Client: I have an antibody Fv and its target, a single-stranded DNA-binding protein from Erysipelotrichaceae. How does the starting design sit?

Target: MINYMMLEGRLINDPQPIKLEKNLKLQFQLEFNYFGNKTGVINCSVWNEKAKELTYLEKGMKIVAAGSLVPLEWDNKKTGLKSHGHEFRITDARKID

Starting design: VH: QVQLVQSGAEVKKPGSSVKVSCKASGGSLNDFAISWVRQAPGQGLEWMGWIWPSFDFTNYAQKFQGRVIITADESSNTAYMELNSLKSEDTAVYYCAKIAEEPVSEKETILLLLLDIWGQGTMVTVSS VL: DIVLTQTPLSLPVSLGDQASISCRSSQSLLGSNGDNFLHWYLQKPGQSPKLLIYKASNRASGVPDRFSGSGSGTDFTLKISRVEAEDLGVYFCSQGMNISSITFGAGTKLELK

This is the structural model for those sequences.
């Protein structure tokens, strides 16, 4: 079963260093184009050794990134129900200028 | 409460290296990140870099990249900053400081890049 | 790097005066979560710096309520409603937007006239 994604996008914020138990995560958002002139935003994460390799990423950089789509769940405090989303778990990225 | 105690003052010759220690008590280096900041006499504060010891994750200021090495020894609960190829303009007080953290969920903690607990400082004098 | 400009660099006061210190950033310090990542430190003579205000307006533990911080984006102010002798020293603003670049203002020396 294939789960692979590649996007070209621009960081709209600086990567935030987060600890989750024994794991290091850098978290940020990418803005990307679709249908030529429309834009979207996707939540991104990079983990552990890959996070250490990608510390050069900063707000405003344009990158091409590859990875997989990962589901997210959390409790909605207002409704008491589970909320669902997705993030782009990046396993490789390159700055493009 | 976490406390940071640094090694004593040092006098060095140009071209040599210095290694300053920062021992933590009241908490484990496995649980937080340490930043290094220096202050030349009569001058302002200059960030050098930081380490998150539990991940061996380091970040250096561009100015010091290639000259500074920041490490930690978790068994002695001590962080270190080594500055190589010393010059007279490296004469300064060197501080270690704890980086603050904030929970963002029950299992996730974010580093706030601010310095909530400081060591007493270590004077390093570089002279011929 | 984000440049922080403090004014004034020297602020002579009498005890009991109100004091106001400005910090201006070359880039917005407003994060996506609505927090401003601008912090204030006080370095008393012969001492290490101590955290005074974090995220523009939050007093650190043990900081008297005569200290207040305000501002958003690029312009920030630290106010002392009534200066006491223990408040003398150098005040630094600092930013922490990026993991690879923490920067400080040049400092404002609060001193007796």
């Amino acid at each position: 079963m294939i789960n692979y994604m590649m996007l070209e996008g621009r960081l709209i914020n600086d990567p935030q260093p987060i600890k989750l138990e024994k794991n290091l995560k850098l978290q940020f958002q990418l803005e990307f184009n679709y249908f030529g002139n429309k834009t979207g935003v996707i939540n991104c994460s990079v983990w552990n050794e890959k996070a250490k390799e990608l510390t050069y990423l900063e707000k405003g950089m344009k990158i091409v990134a590859a990875g997989s789509l990962v589901p997210l769940e959390w409790d909605n405090k207002k409704t008491g129900l589970k909320s669902h989303g997705h993030e782009f778990r990046i396993t490789d990225a390159r700055k493009i200028d | 409460q976490v406390q940071l105690v640094q090694s004593g003052a040092e006098v060095k010759k140009p071209g040599s290296s210095v290694k300053v220690s920062c021992k933590a008590s009241g908490g484990s280096l496995n649980d937080f990140a340490i930043s290094w900041v220096r202050q030349a006499p009569g001058q302002g504060l200059e960030w050098m870099g930081w380490i998150w010891p539990s991940f061996d994750f380091t970040n250096y200021a561009q100015k010091f990249q290639g000259r500074v090495i920041i490490t930690a020894d978790e068994s002695s609960n001590t962080a270190y900053m080594e500055l190589n190829s010393l010059k007279s303009e490296d004469t300064a007080v060197y501080y270690c400081a704890k980086i603050a953290e904030e929970p963002v969920s029950e299992k996730e903690t974010i580093l706030l890049l601010l310095l909530d607990i400081w060591g007493q400082g270590t004077m390093v004098t570089v002279s011929s | 790097d984000i440049v922080l400009t403090q004014t004034p660099l020297s602020l002579p006061v009498s005890l009991g005066d109100q004091a106001s210190i400005s910090c201006r950033s070359s880039q917005s310090l407003l994060g996506s979560n609505g927090d401003n990542f601008l912090h204030w430190y006080l370095q008393k003579p012969g001492q290490s710096p101590k955290l005074l205000i974090y995220k523009a307006s939050n007093r650190a533990s043990g900081v008297p309520d005569r200290f207040s911080g305000s501002g958003s984006g690029t312009d920030f102010t630290l106010k002392i409603s009534r200066v006491e002798a223990e408040d003398l020293g150098v005040y630094f603003c600092s930013q922490g937007m990026n993991i690879s670049s923490i920067t400080f203002g040049a400092g404002t020396k609060l001193e007796l006239k």

Consultant: Every structure and outcome here is a computed prediction, unconfirmed by experiment. I number each chain sequentially and mark binder residues HC for heavy chain or LC for light chain; unmarked residues are the target's.

CDR-H3 runs along a target strand, with HC Thr109 and HC Leu111 hydrogen-bonding backbone to backbone with Lys19 and Pro17. Salt bridges join HC Glu101 to Lys19, HC Lys107 to Glu21 and HC Glu108 to Lys25. In CDR-H2, HC Trp52, HC Phe55 and HC Phe57 gather around Leu24. In CDR-L3, LC Asn98 hydrogen-bonds to Asp14, and LC Ile99 rests against Pro17 and Thr55. This is our initial working design, and each candidate is compared with the working design of the moment.

Client: What does HC Phe57Ala/LC Met97Gln do?

Consultant: It is far less likely to bind, by the model. The HC Phe57 ring covers Leu24, Lys52 and Thr55, whereas alanine reaches only Lys52. LC Met97 merely grazes Asp14 and Gln16, and glutamine grazes just Asp14. Lost hydrophobic packing is the likelier cause, though the replacements are not separated.

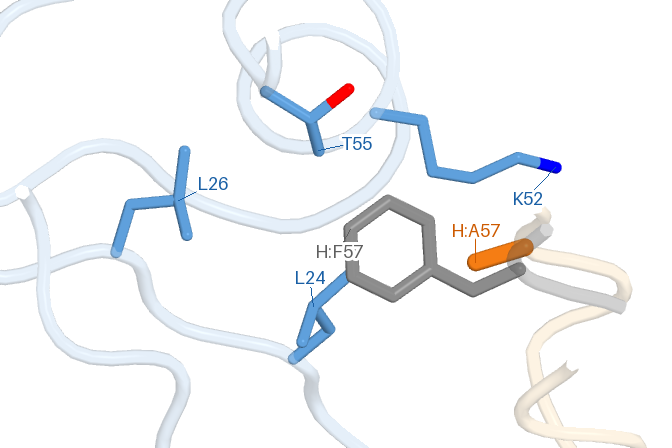
HC Phe57Ala near Leu24, Lys52 and Thr55, with the old side chain gray, the new one orange and target residues blue. Here and below, any dashes link polar atoms that lie close in one sampled model; only those that persist from model to model count as bonds in the text.

Client: And LC Ser32Thr, in CDR-L1?

Consultant: That is predicted to be beneficial, and it enters the working design. Serine only brushes Asn13, while threonine hydrogen-bonds to it and packs against it. The added methyl probably supplies surface and helps orient the hydroxyl.

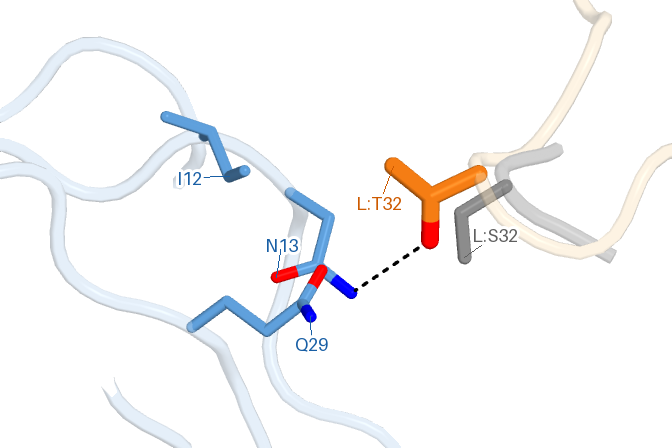
LC Ser32Thr beside Ile12, Asn13 and Gln29.

Client: How about HC Phe57Ile/HC Glu108Lys?

Consultant: The pair is predicted to be strongly deleterious. The model cannot place the antibody with confidence, so there are no new contacts to read. Isoleucine may not substitute for a flat ring over Leu24, Leu26, Lys52 and Thr55, and lysine puts a positive charge where HC Glu108 pairs with Lys25. Either could be responsible.

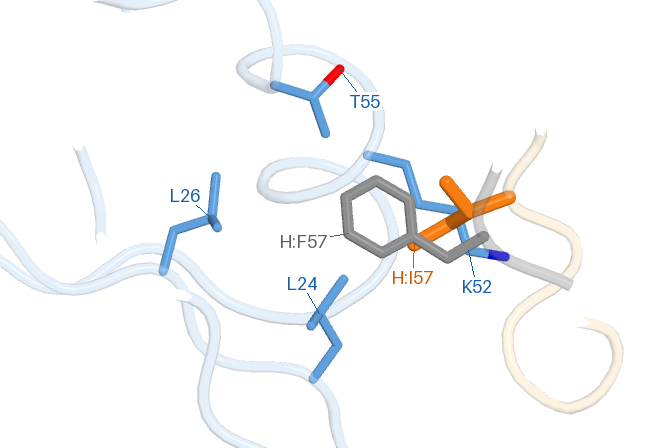
HC Phe57Ile with Leu24, Leu26, Lys52 and Thr55.

Client: What happens with HC Asp31Asn/HC Leu111Phe?

Consultant: By the model, this candidate is much less likely to bind, and the contacts do not explain why. HC Asn31 in CDR-H1 keeps the backbone hydrogen bond to Lys19, and HC Phe111 keeps both the bond and the packing with Pro17. Elsewhere, LC Ile99 leaves Leu26 and LC Ser100 bonds to the Thr55 backbone. Removing a negative charge near Lys19, or crowding Pro17, might contribute.

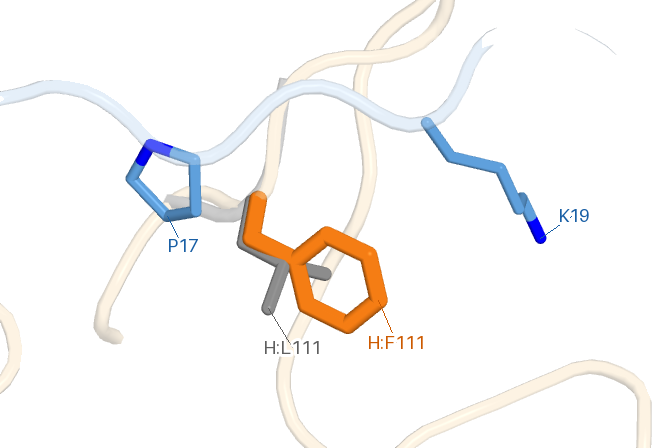
HC Leu111Phe next to Pro17 and Lys19.

Client: Where does HC Phe55Tyr/HC Glu108Asp land?

Consultant: It is predicted to be severely deleterious, with no reliable bound arrangement. HC Phe55 lies against Lys19, Lys22, Asn23 and Leu24, where an extra hydroxyl might not fit. Aspartate keeps the charge of HC Glu108 but may be too short to reach Lys25 while covering Ile18 and Leu20. Both explanations are tentative.

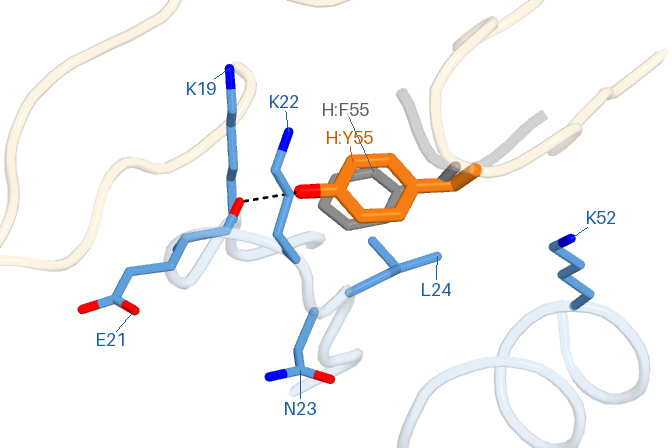
HC Phe55Tyr among Lys19, Lys22, Asn23, Leu24 and Lys52.

Client: What about HC Thr109Ile/LC Gly31Tyr?

Consultant: This one is more likely to bind, by the model, so both replacements join the working design. HC Ile109 preserves the backbone bond to Lys19, and like threonine it is beta-branched, which suits a strand. LC Gly31 has no stable contact, but tyrosine spreads across Asn13, Asp14 and Gln16, hydrogen-bonding to Asn13 and the Asp14 backbone. That new surface plausibly drives the gain, although tyrosine is not assessed alone.

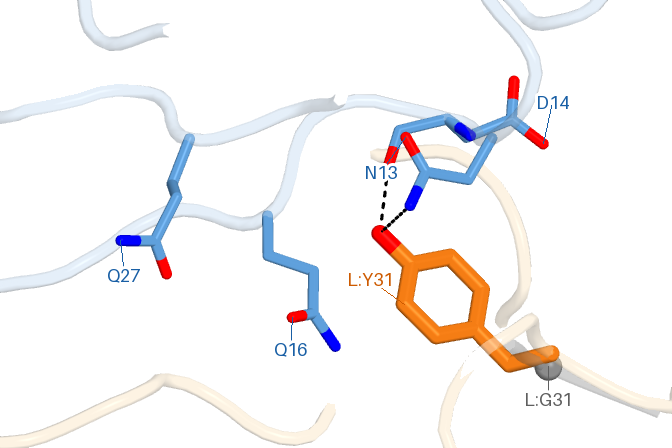
LC Gly31Tyr with Asn13, Asp14, Gln16 and Gln27.

Client: How does HC Asn30Ala/LC Thr32His compare?

Consultant: It is predicted to be deleterious. Alanine gives up only a faint touch on Lys19. Histidine still hydrogen-bonds to Asn13, but trades threonine's packing on Ile12 and Asn13 for Gln29. Meanwhile LC Tyr31 loses its bond to Asn13 and its packing on Asp14, suggesting that the larger neighbor disturbs it.

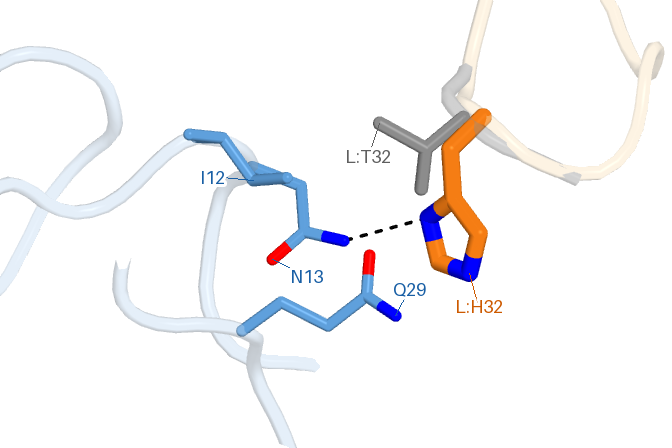
LC Thr32His near Ile12, Asn13 and Gln29.

Client: And HC Ile109Tyr/LC Thr32Gln?

Consultant: The model rates it less likely to bind. HC Tyr109 retains the backbone bond to Lys19, while LC Gln32 abandons Ile12 and Asn13 to hydrogen-bond with Gln29. The LC Met97 backbone gains a bond to Gln16, but HC Trp52 slips off Ile18 and LC Tyr31 again loses packing on Asp14. I infer that LC position 32 suits a compact side chain, though both larger residues come with a second replacement.

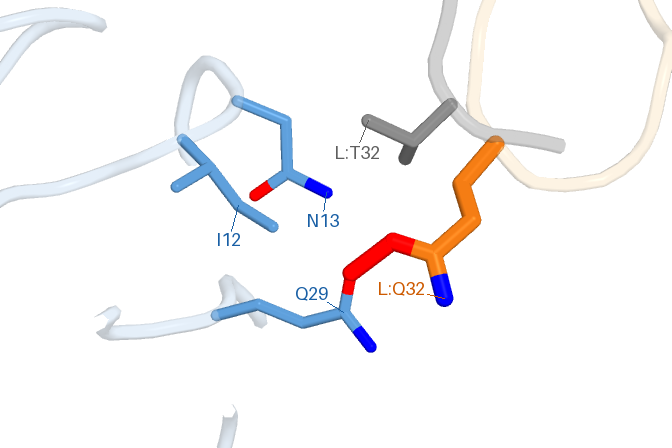
LC Thr32Gln alongside Ile12, Asn13 and Gln29.

Client: What comes of HC Phe55Asn/HC Phe57Trp?

Consultant: Together they are predicted to be neutral, so the working design stands. Asparagine exchanges the ring's packing for hydrogen bonds to Asn48 and the Lys22 backbone, keeping its own backbone bond to Lys52. Tryptophan retains Leu24, Lys52 and Thr55 and also reaches Pro17 and Leu26. HC Trp52 shifts from Pro17 and Ile18 toward Lys22 and Asn23, and HC Glu108 leaves Leu20. Gains and losses may cancel.

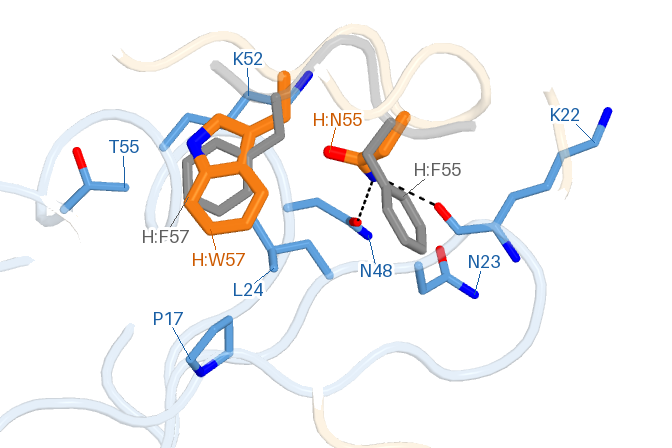
HC Phe55Asn/HC Phe57Trp amid Pro17, Lys22, Leu24, Asn48, Lys52 and Thr55.

Client: What does HC Trp52Phe do on its own?

Consultant: By the model, it is about as likely to bind, and we keep tryptophan. Of Pro17, Ile18, Lys19 and Leu24, the smaller ring holds only Lys19, while HC Phe57 picks up Ala51. Tryptophan's broad coverage apparently matters less than it looks.

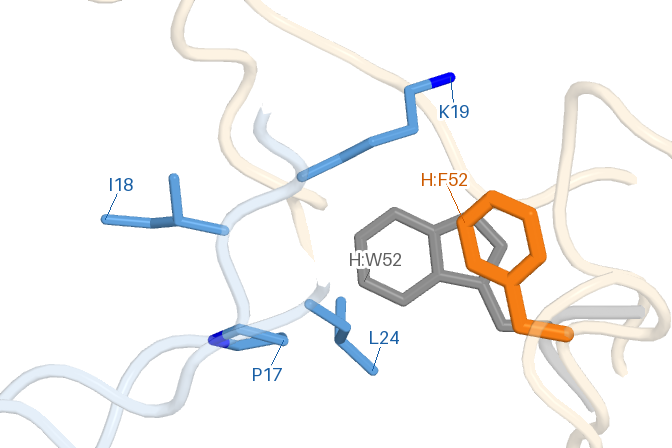
HC Trp52Phe with Pro17, Ile18, Lys19 and Leu24.

Client: How does HC Ile110Arg/LC Ser100Arg fare?

Consultant: It is predicted to be beneficial, and both arginines pass into the working design. HC Arg110 packs against Gln16 and Ile18 as isoleucine does, presumably through its aliphatic stem. LC Ser100 hardly reaches Thr55, whereas arginine lies against Thr55 and Tyr56. The LC Met97 backbone also bonds to Gln16. Neither arginine shows a salt bridge, so reach may matter more than charge, but the credit cannot be divided.

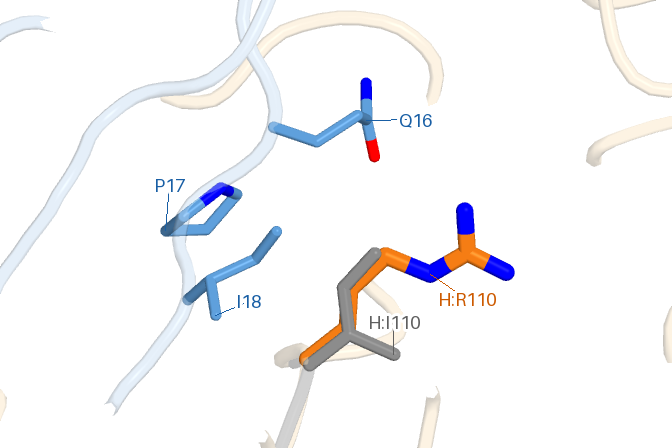
HC Ile110Arg over Gln16, Pro17 and Ile18.

Client: What about HC Ser54Glu, in CDR-H2?

Consultant: The predicted effect is neutral, so it is not adopted. Serine has no lasting contact, and glutamate packs against Lys19 and forms a salt bridge with it. However, the HC Asp31 backbone loses its bond to that lysine, so Lys19 seems simply to change partners.

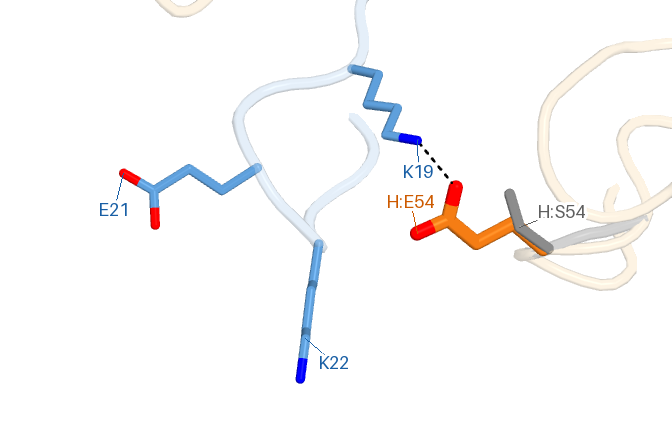
HC Ser54Glu near Lys19, Glu21 and Lys22.

Client: And HC Leu111Ser/LC Asn98Tyr?

Consultant: That candidate is less likely to bind, by the model. Serine maintains the backbone bond and contact with Pro17. Tyrosine still touches Asp14 but lacks asparagine's hydrogen bond to it. Elsewhere, LC Phe37 meets Gln16 and HC Trp52 loses Ile18. The missing bond is a plausible cause, though shrinking the leucine could also cost something.

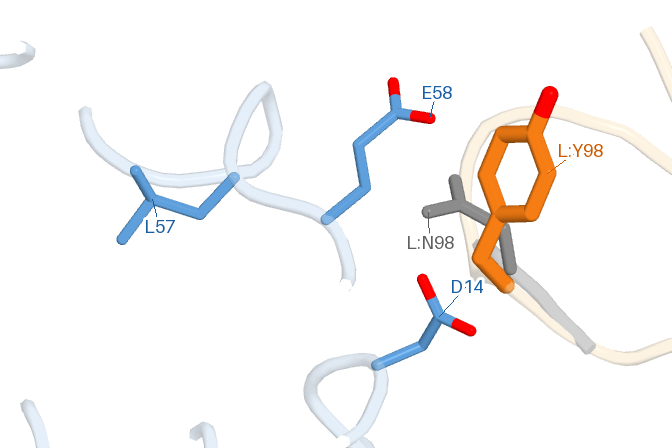
LC Asn98Tyr with Asp14, Leu57 and Glu58.

Client: What if HC Ser54Glu/HC Lys107Arg come together?

Consultant: They are predicted to be neutral, and neither is kept. Glutamate again bridges to Lys19 as the HC Asp31 bond disappears. Arginine takes over lysine's salt bridge to Glu21, a like-for-like exchange.

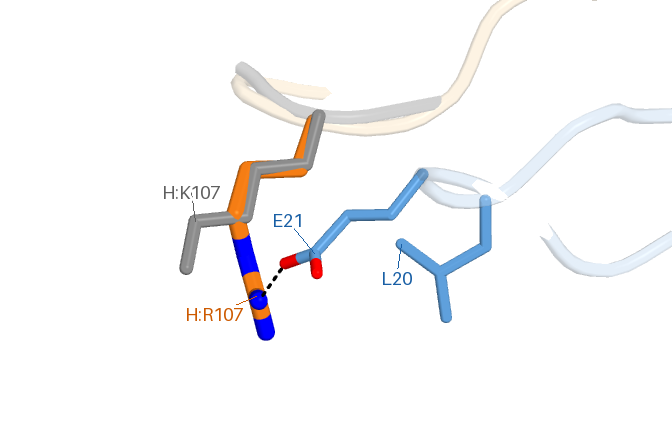
HC Lys107Arg beside Leu20 and Glu21.

Client: How about HC Leu29Ile/HC Lys107Arg?

Consultant: The model finds binding about equally likely. At HC position 29, in CDR-H1, neither leucine nor isoleucine engages the target consistently. Arginine holds the Glu21 bridge and adds contact with Leu20, without evident benefit.

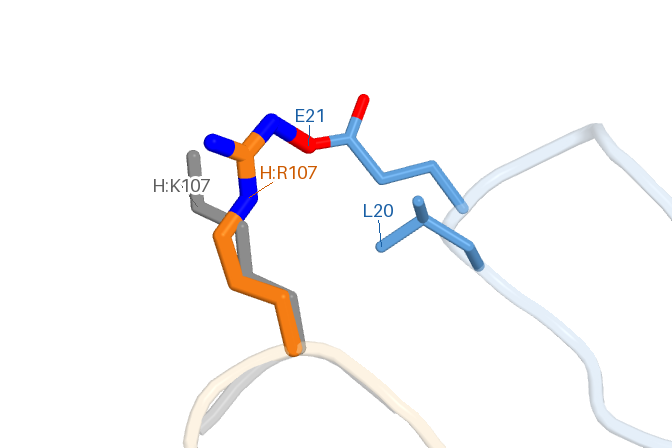
HC Lys107Arg near Leu20 and Glu21.

Client: And HC Lys107Arg alone?

Consultant: It too is predicted to be neutral, so lysine stays. Arginine again pairs with Glu21 and touches Leu20, suggesting that either positive side chain serves here.

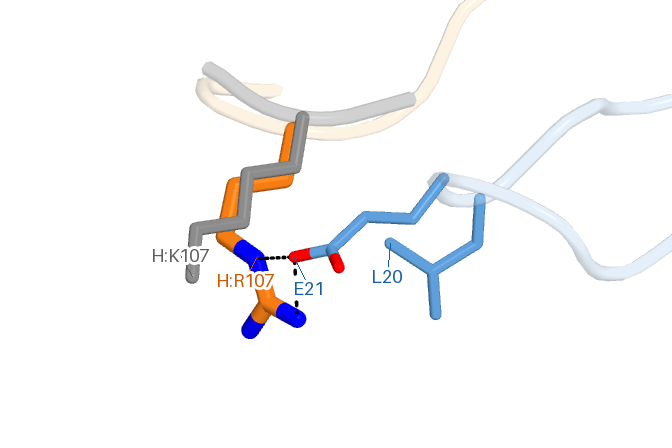
HC Lys107Arg with Leu20 and Glu21.

Client: Which design comes out best overall?

Consultant: The one carrying HC Thr109Ile/HC Ile110Arg/LC Gly31Tyr/LC Ser32Thr/LC Ser100Arg. By the model, it is far more likely to bind than the starting design, and its interface is confidently predicted.

Final design: VH: QVQLVQSGAEVKKPGSSVKVSCKASGGSLNDFAISWVRQAPGQGLEWMGWIWPSFDFTNYAQKFQGRVIITADESSNTAYMELNSLKSEDTAVYYCAKIAEEPVSEKEIRLLLLLDIWGQGTMVTVSS VL: DIVLTQTPLSLPVSLGDQASISCRSSQSLLYTNGDNFLHWYLQKPGQSPKLLIYKASNRASGVPDRFSGSGSGTDFTLKISRVEAEDLGVYFCSQGMNIRSITFGAGTKLELK

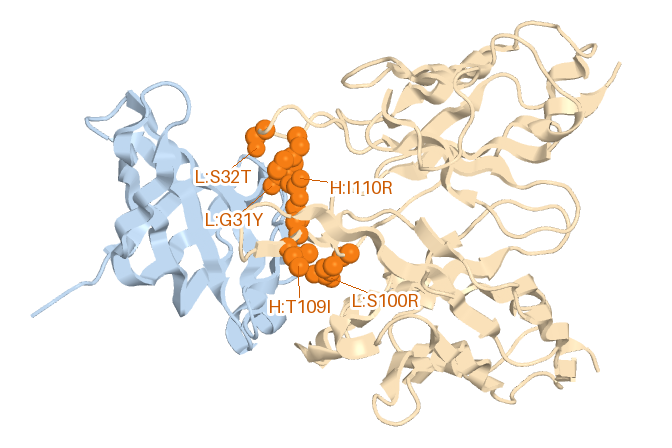
The whole final complex, with the target pale blue, the binder pale orange and side chains that differ from the start as orange spheres.

Client: So what does this target want from a binder?

Consultant: The predictions favor a CDR-H3 that pairs its backbone with Pro17 and Lys19, with isoleucine, arginine and leucine at HC positions 109 to 111. Beside it, they favor glutamate at HC 108 facing Lys25, and lysine or arginine at HC 107 facing Glu21. The patch around Leu24, Lys52 and Thr55 appears to want a large aromatic at HC 57, while HC 52 tolerates a smaller ring.

Predicted gains accompany light-chain side chains that fill poorly covered edges: tyrosine at LC 31 over Asn13, Asp14 and Gln16, compact threonine at LC 32 against Ile12 and Asn13, and arginine at LC 100 along Thr55 and Tyr56. The predictions also favor keeping LC Asn98 bonded to Asp14.

They weigh against nonaromatic residues at HC 57, shortening or reversing the charge of HC Glu108, bulk at LC 32, replacing HC Leu111, and the HC Asp31Asn and HC Phe55Tyr replacements, although all these cautions come from paired changes. An added salt bridge to Lys19 brings no predicted gain when it displaces an existing bond.